# A nanobody against a HicA family toxin

The starting design was a 117-residue nanobody that sat against two helices and the C-terminal end of its target, a bacterial HicA family toxin from a type II toxin-antitoxin system.

Target sequence: MTGMPVITSKIMIEFLSSLGFKQKRHKGSHKFFRHPDGRTTTVPDHKGEDLGRGITNKILKDAEVTINDFINWR

Starting nanobody: QLQLVESGGGLVQAGGSMRLSCAASGFTGNVLYGWHRQAPGKQRELVAKILGSYTDYDDSVKGRFTISRDNTKNTVYLQMNSLKVEDTAVYYCAAYKLASPDGEYYWGQGTQVTVSS

Residues are numbered sequentially along each chain, not by an antibody scheme. The binder's CDR2 covered target Glu14 and Ser18 on one helix and reached the terminal Trp73 and Arg74. CDR1 also touched target Trp73, while CDR3 met target Phe15 and, on the other helix, Asp69 and Asn72. All structures and binding effects here, however plausible, were computed rather than measured.

Each trial changed the baseline, meaning the best binder so far.

## Around the target's C-terminal end

Trial 1 made the change Y105D in CDR3, where the tyrosine lay against target Asn72. Compared with the baseline, predicted binding was far worse. No reliable pose emerged, perhaps because a short, charged aspartate could not replace the ring's broad surface.

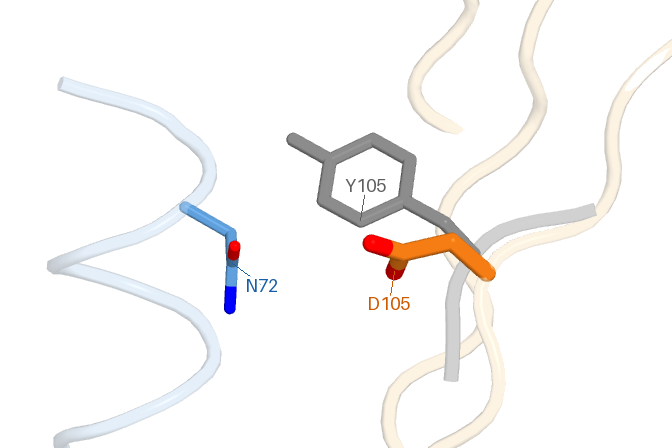
Y105D laid onto the baseline pose, with the old side chain gray, the new one orange and target Asn72 blue. Throughout, dashed lines are the polar contacts of just the one model drawn; the text counts only contacts that most of the models share.

Trial 2, K49I, replaced a CDR2 lysine that hydrogen-bonded to the backbone of target Trp73 and Arg74. On this prediction, K49I would make binding much weaker. The binder's placement became uncertain. Isoleucine's side chain cannot donate hydrogen bonds, which probably cost the hold on the target's tail.

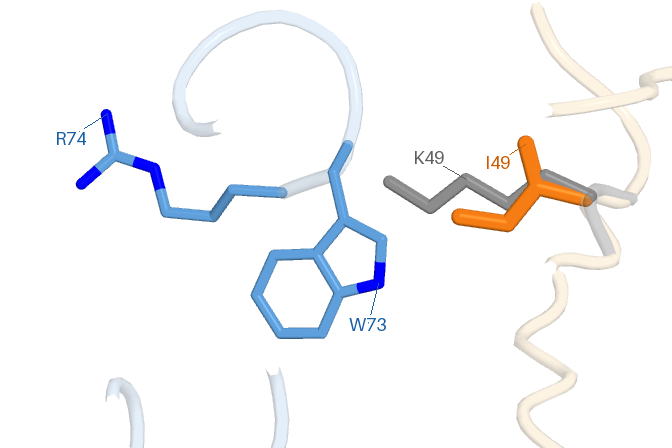
K49I laid onto the baseline pose beside target Trp73 and Arg74.

Trial 3, Y54Q, changed a CDR2 tyrosine resting on target Glu14, Ser18 and Trp73. The variant showed a predicted loss of affinity. Its pose was unresolved, and flexible, polar glutamine may have offered a poorer packing surface.

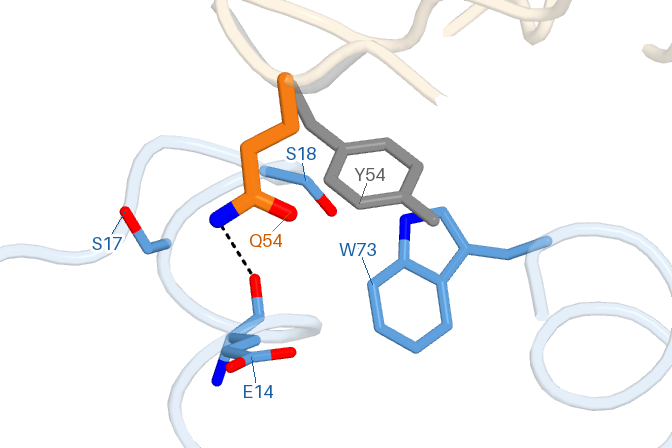
Y54Q with target Glu14, Ser17, Ser18 and Trp73.

## Across the two helices

Trial 4 combined N30H, L51N and Y54S. Binder Asn30 had grazed target Leu19, while binder Leu51 and Tyr54 both met target Ser18. Predicted binding was far worse than the baseline's, with no dependable pose. Lost nonpolar surface was a plausible cause, but no single change could be blamed.

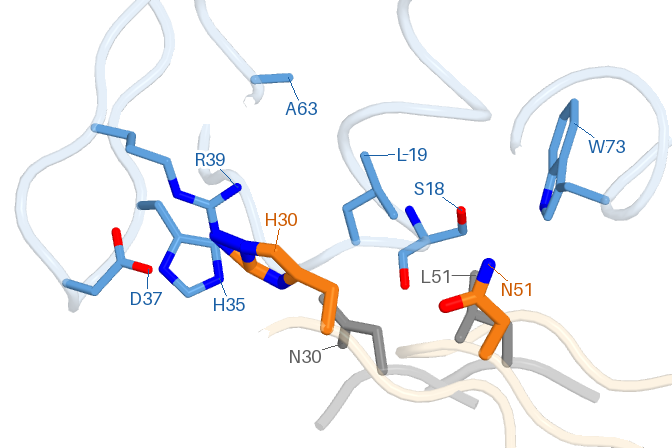
L51N and N30H with nearby target residues, including Ser18, Leu19 and Trp73.

Trial 5, A99G, removed a methyl group from a CDR3 residue whose backbone hydrogen-bonded to target Asp69. By this calculation, A99G would make binding stronger. The bond persisted, and binder Asn30 now settled against target Leu19. Glycine's greater backbone freedom may have let the binder seat more closely. A99G entered the baseline.

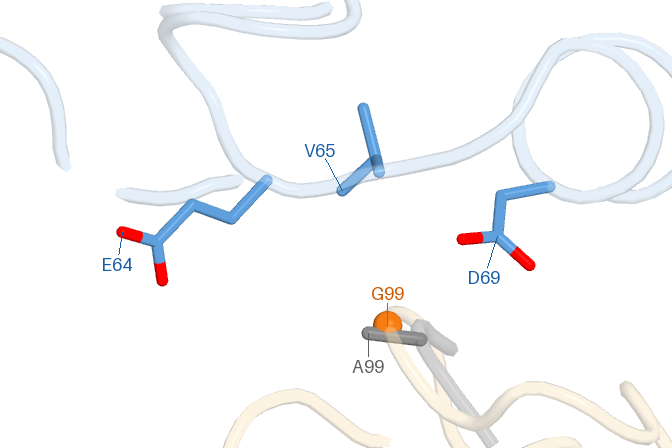
A99G with target Glu64, Val65 and Asp69.

Trial 6 made L51N alone, at a CDR2 leucine that now contacted target Trp73 as well as Ser18. The variant had a large predicted loss of affinity and no settled pose. Asparagine is close to leucine in size but polar, suggesting that this site needed a hydrophobic side chain.

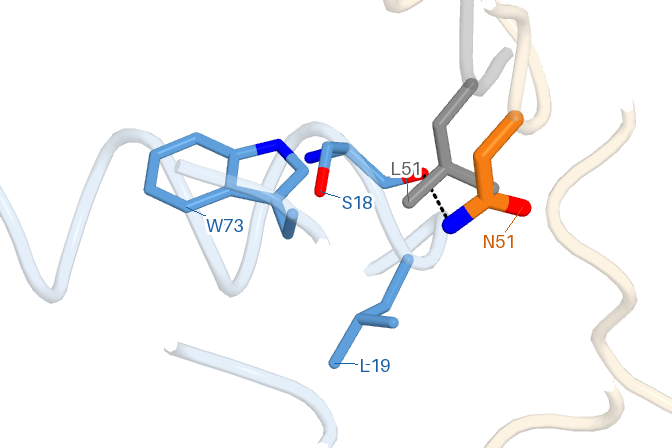
L51N with target Ser18, Leu19 and Trp73.

Trial 7, L51W, put tryptophan at the same contact with target Ser18 and Trp73. Against the baseline, computed binding was far worse, and the binder could not be placed reliably. Hydrophobicity was apparently insufficient, as the indole may have been too large for the space.

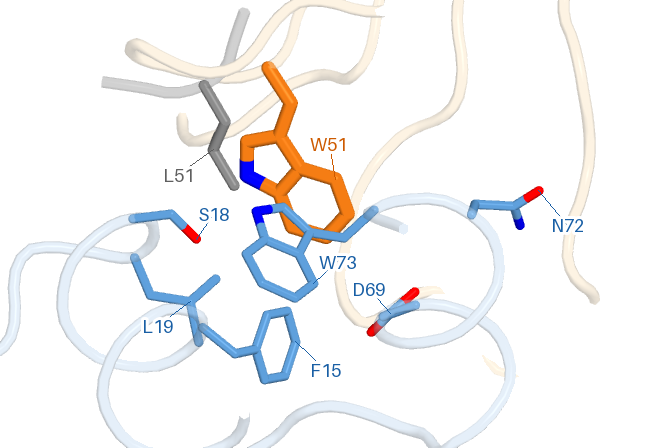
L51W among target residues including Phe15, Ser18, Leu19 and Trp73.

## The surface around target Asp69

Trial 8, Y96D, replaced a CDR3 tyrosine that hydrogen-bonded to the side chain and backbone of target Asp69 and lay against Asp69 and Asn72. On this prediction, binding would be much weaker. No clear pose remained. Aspartate probably both sacrificed the ring's packing and repelled the target's carboxylate.

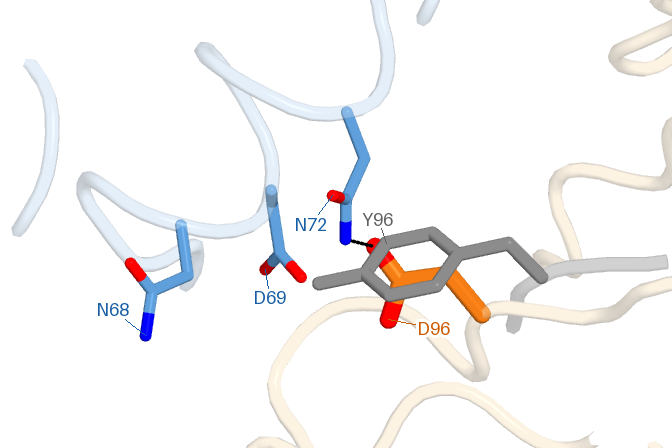
Y96D with target Asn68, Asp69 and Asn72.

Trial 9 combined L51T, G52A and Y96R. The leucine had met target Ser18 and Trp73, the glycine had skimmed Ser18, and the tyrosine had held Asp69 and Asn72. Predicted affinity fell sharply. Without a trustworthy pose, the contacts could not show which change mattered.

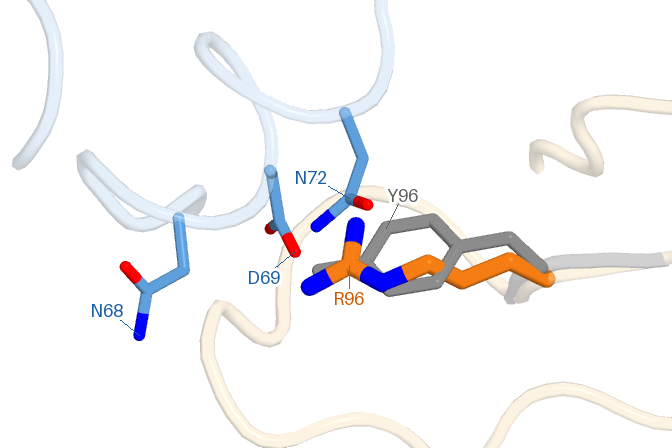
Y96R in the combined variant, laid onto the baseline pose near target Asn68, Asp69 and Asn72.

Trial 10 isolated Y96R, again replacing the tyrosine on target Asp69 and Asn72. Modelled binding was worse than the baseline's. The arginine formed a salt bridge with target Asp69, and binder Asn30 gained hydrogen bonds to target Arg39 and the backbone of Ala63 and Glu64. However, binder Leu32 left target Trp73, and binder Lys49 lost its bonds to the tail. Accommodating arginine seemingly shifted the binder, at a cost the new bonds did not repay.

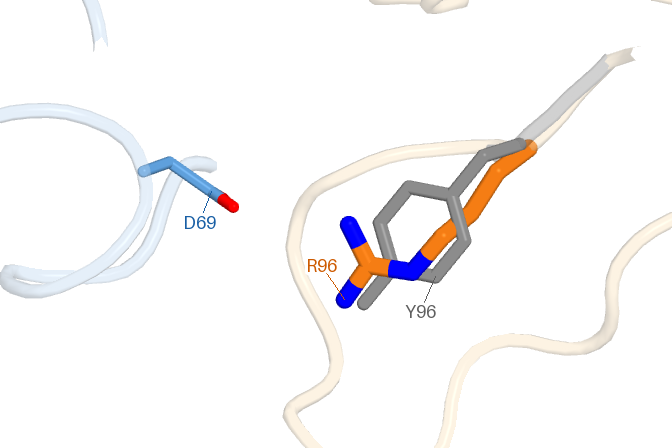
Y96R beside target Asp69, with the old binder laid onto the new pose.

Trial 11, L98R, changed a CDR3 leucine seated on target Phe15 and Asp69. By this calculation, L98R would make binding far weaker. The complex had no well-defined arrangement. Despite the nearby aspartate, a long, charged side chain probably suited this partly hydrophobic site poorly.

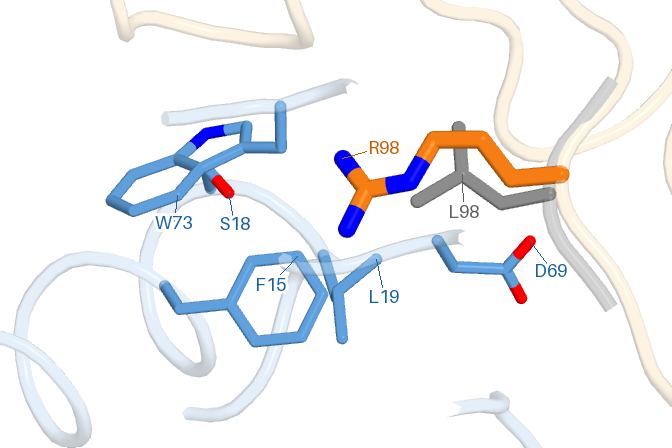
L98R laid onto the baseline pose near target residues including Phe15, Leu19 and Asp69.

Trial 12 combined L32W, G52R and Y96W. The leucine had rested on target Trp73, the glycine had just reached Ser18, and the tyrosine had engaged Asp69 and Asn72. The variant showed a large predicted affinity loss and no credible pose. Every change added bulk, so crowding was plausible, though its source was unclear.

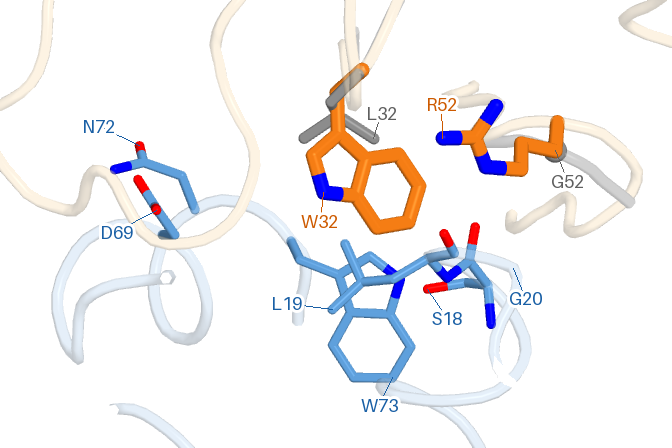
G52R and L32W laid onto the baseline pose near target residues including Ser18, Asn72 and Trp73.

## The rim and the neighboring nonpolar patch

Trial 13, D56K, reversed the charge of a CDR2 residue with no consistent target contact. Relative to the baseline, predicted binding was far better. The lysine lay along target Arg74 and hydrogen-bonded to its backbone. Binder Lys49 and Tyr54 gained bonds to the backbone of target Asn72 and Trp73, respectively. A long, positive side chain probably suited the oxygen atoms at the chain's end better than a short, negative one. D56K joined A99G in the baseline.

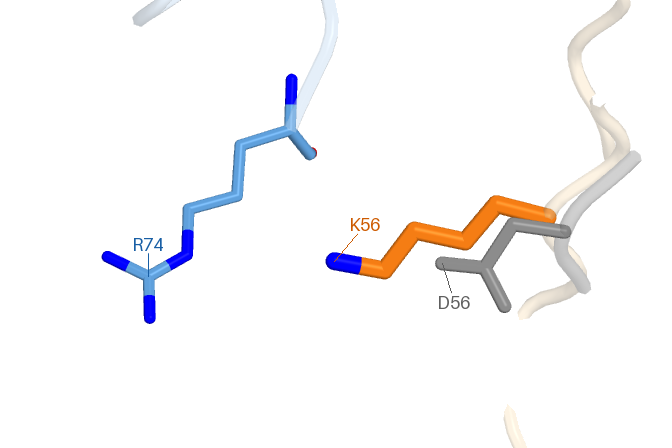
D56K with target Arg74.

Trial 14, L98W, enlarged the leucine on target Phe15 and Asp69. On this prediction, L98W would make binding much weaker. Tryptophan kept those contacts and reached target Leu19, but binder Asn30 lost that same leucine, and binder Leu32 lost target Asn72 and Trp73. The larger ring appeared to push CDR1 away.

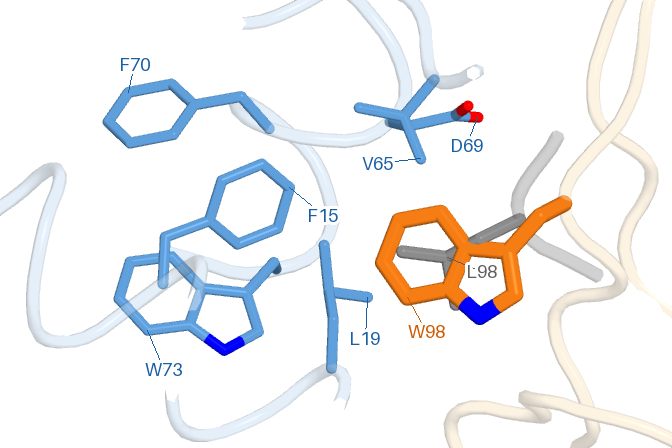
L98W among target residues including Phe15, Leu19, Asp69 and Trp73.

Trial 15 combined L51G, Y54L and G99K. The leucine and tyrosine had shared target Ser18 and Trp73, the tyrosine also meeting Glu14, while the glycine's backbone bonded to target Asp69. Predicted affinity dropped steeply, and the pose was uncertain. Removing the Leu51 side chain may have left a gap, but the effects could not be separated.

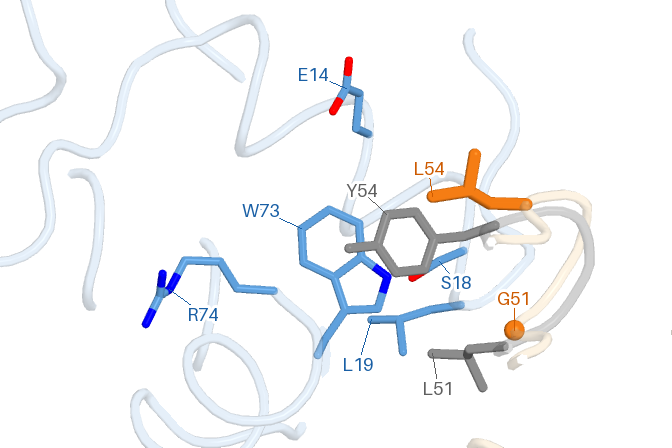
Y54L and L51G near target residues including Glu14, Ser18 and Trp73.

Trial 16, S100L, changed a CDR3 serine that made no lasting contact with the target. Predicted binding was about equivalent to that of the baseline, which was kept. Leucine only brushed target Thr66, probably burying too little surface to matter.

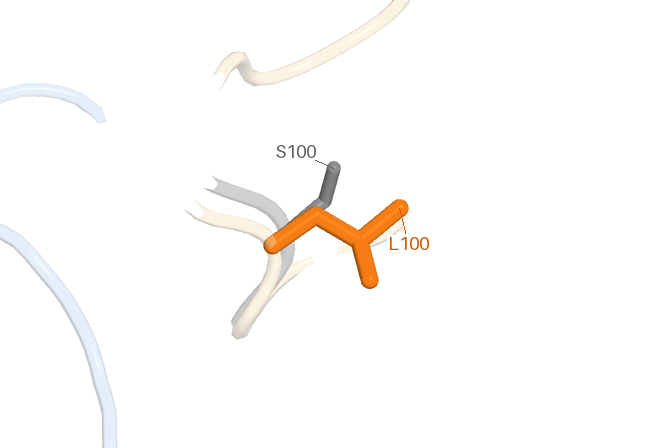
S100L, with no target residue close enough to be drawn.

Trial 17 combined Y54V, K97P and S100Y. The tyrosine had covered target Glu14, Ser18 and Trp73 and bonded to the Trp73 backbone. The lysine had grazed target Asp69, and the serine had no regular partner. The variant showed a predicted gain in affinity, and all three changes were carried forward.

Binder Val54 retained target Glu14 and Ser18. Binder Pro97 and Tyr100 made only glancing contact with target Asp69, and the tyrosine also with target Thr66. Meanwhile, binder Leu51 reached target Phe15, and binder Lys56 gained a salt bridge to target Glu14 and packing against Trp73. The compact, nonpolar valine may have made room for Lys56, or proline may have stiffened CDR3, but no change was tested alone.

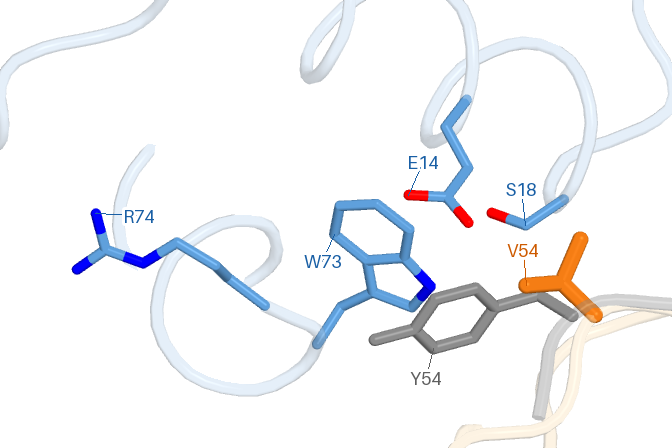
Y54V with target Glu14, Ser18, Trp73 and Arg74.

Trial 18, L32Y, replaced the CDR1 leucine lying against target Asn72 and Trp73. By this calculation, binding was far worse than the baseline's. No convincing pose was found, possibly because the longer, rigid tyrosine could not fit beside the target's tryptophan.

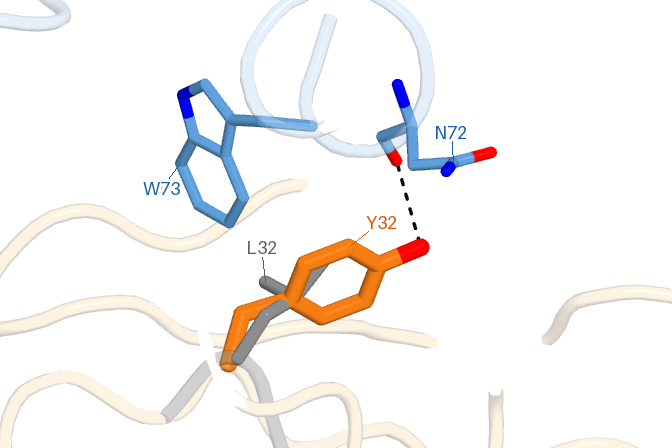
L32Y with target Asn72 and Trp73.

## The whole interface

The best design came from trial 17 and carried Y54V, D56K, K97P, A99G and S100Y. Its interface was modelled with confidence, and its predicted binding was far better than the starting design's.

Final nanobody: QLQLVESGGGLVQAGGSMRLSCAASGFTGNVLYGWHRQAPGKQRELVAKILGSVTKYDDSVKGRFTISRDNTKNTVYLQMNSLKVEDTAVYYCAAYPLGYPDGEYYWGQGTQVTVSS

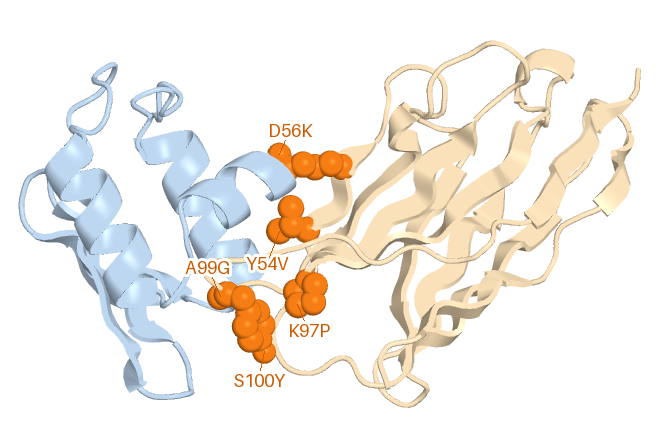
The final complex, with the target pale blue, the binder pale orange and side chains that differ from the start as orange spheres.

The predictions favored a binder with moderately sized hydrophobic side chains, here Leu32, Leu51 and Leu98, over the patch around target Phe15 and Trp73. They disfavored larger aromatic residues at each of these positions, as well as polar asparagine at 51 and charged arginine at 98.

Along the helix bearing target Asp69 and Asn72, they favored binder Tyr96 and Tyr105, which combined packing with hydrogen bonding, and glycine at 99. Aspartate in place of either tyrosine was strongly disfavored, and even a salt bridge from position 96 did not offset contacts lost elsewhere.

At the target's tail, they favored lysine at binder positions 49 and 56, the first bonding to the backbone and the second lying on target Trp73 and Arg74 while pairing with Glu14. Binder position 54 accepted tyrosine or, alongside other changes, valine, but was less suited to glutamine. Position 100, at the rim, appeared tolerant of larger side chains.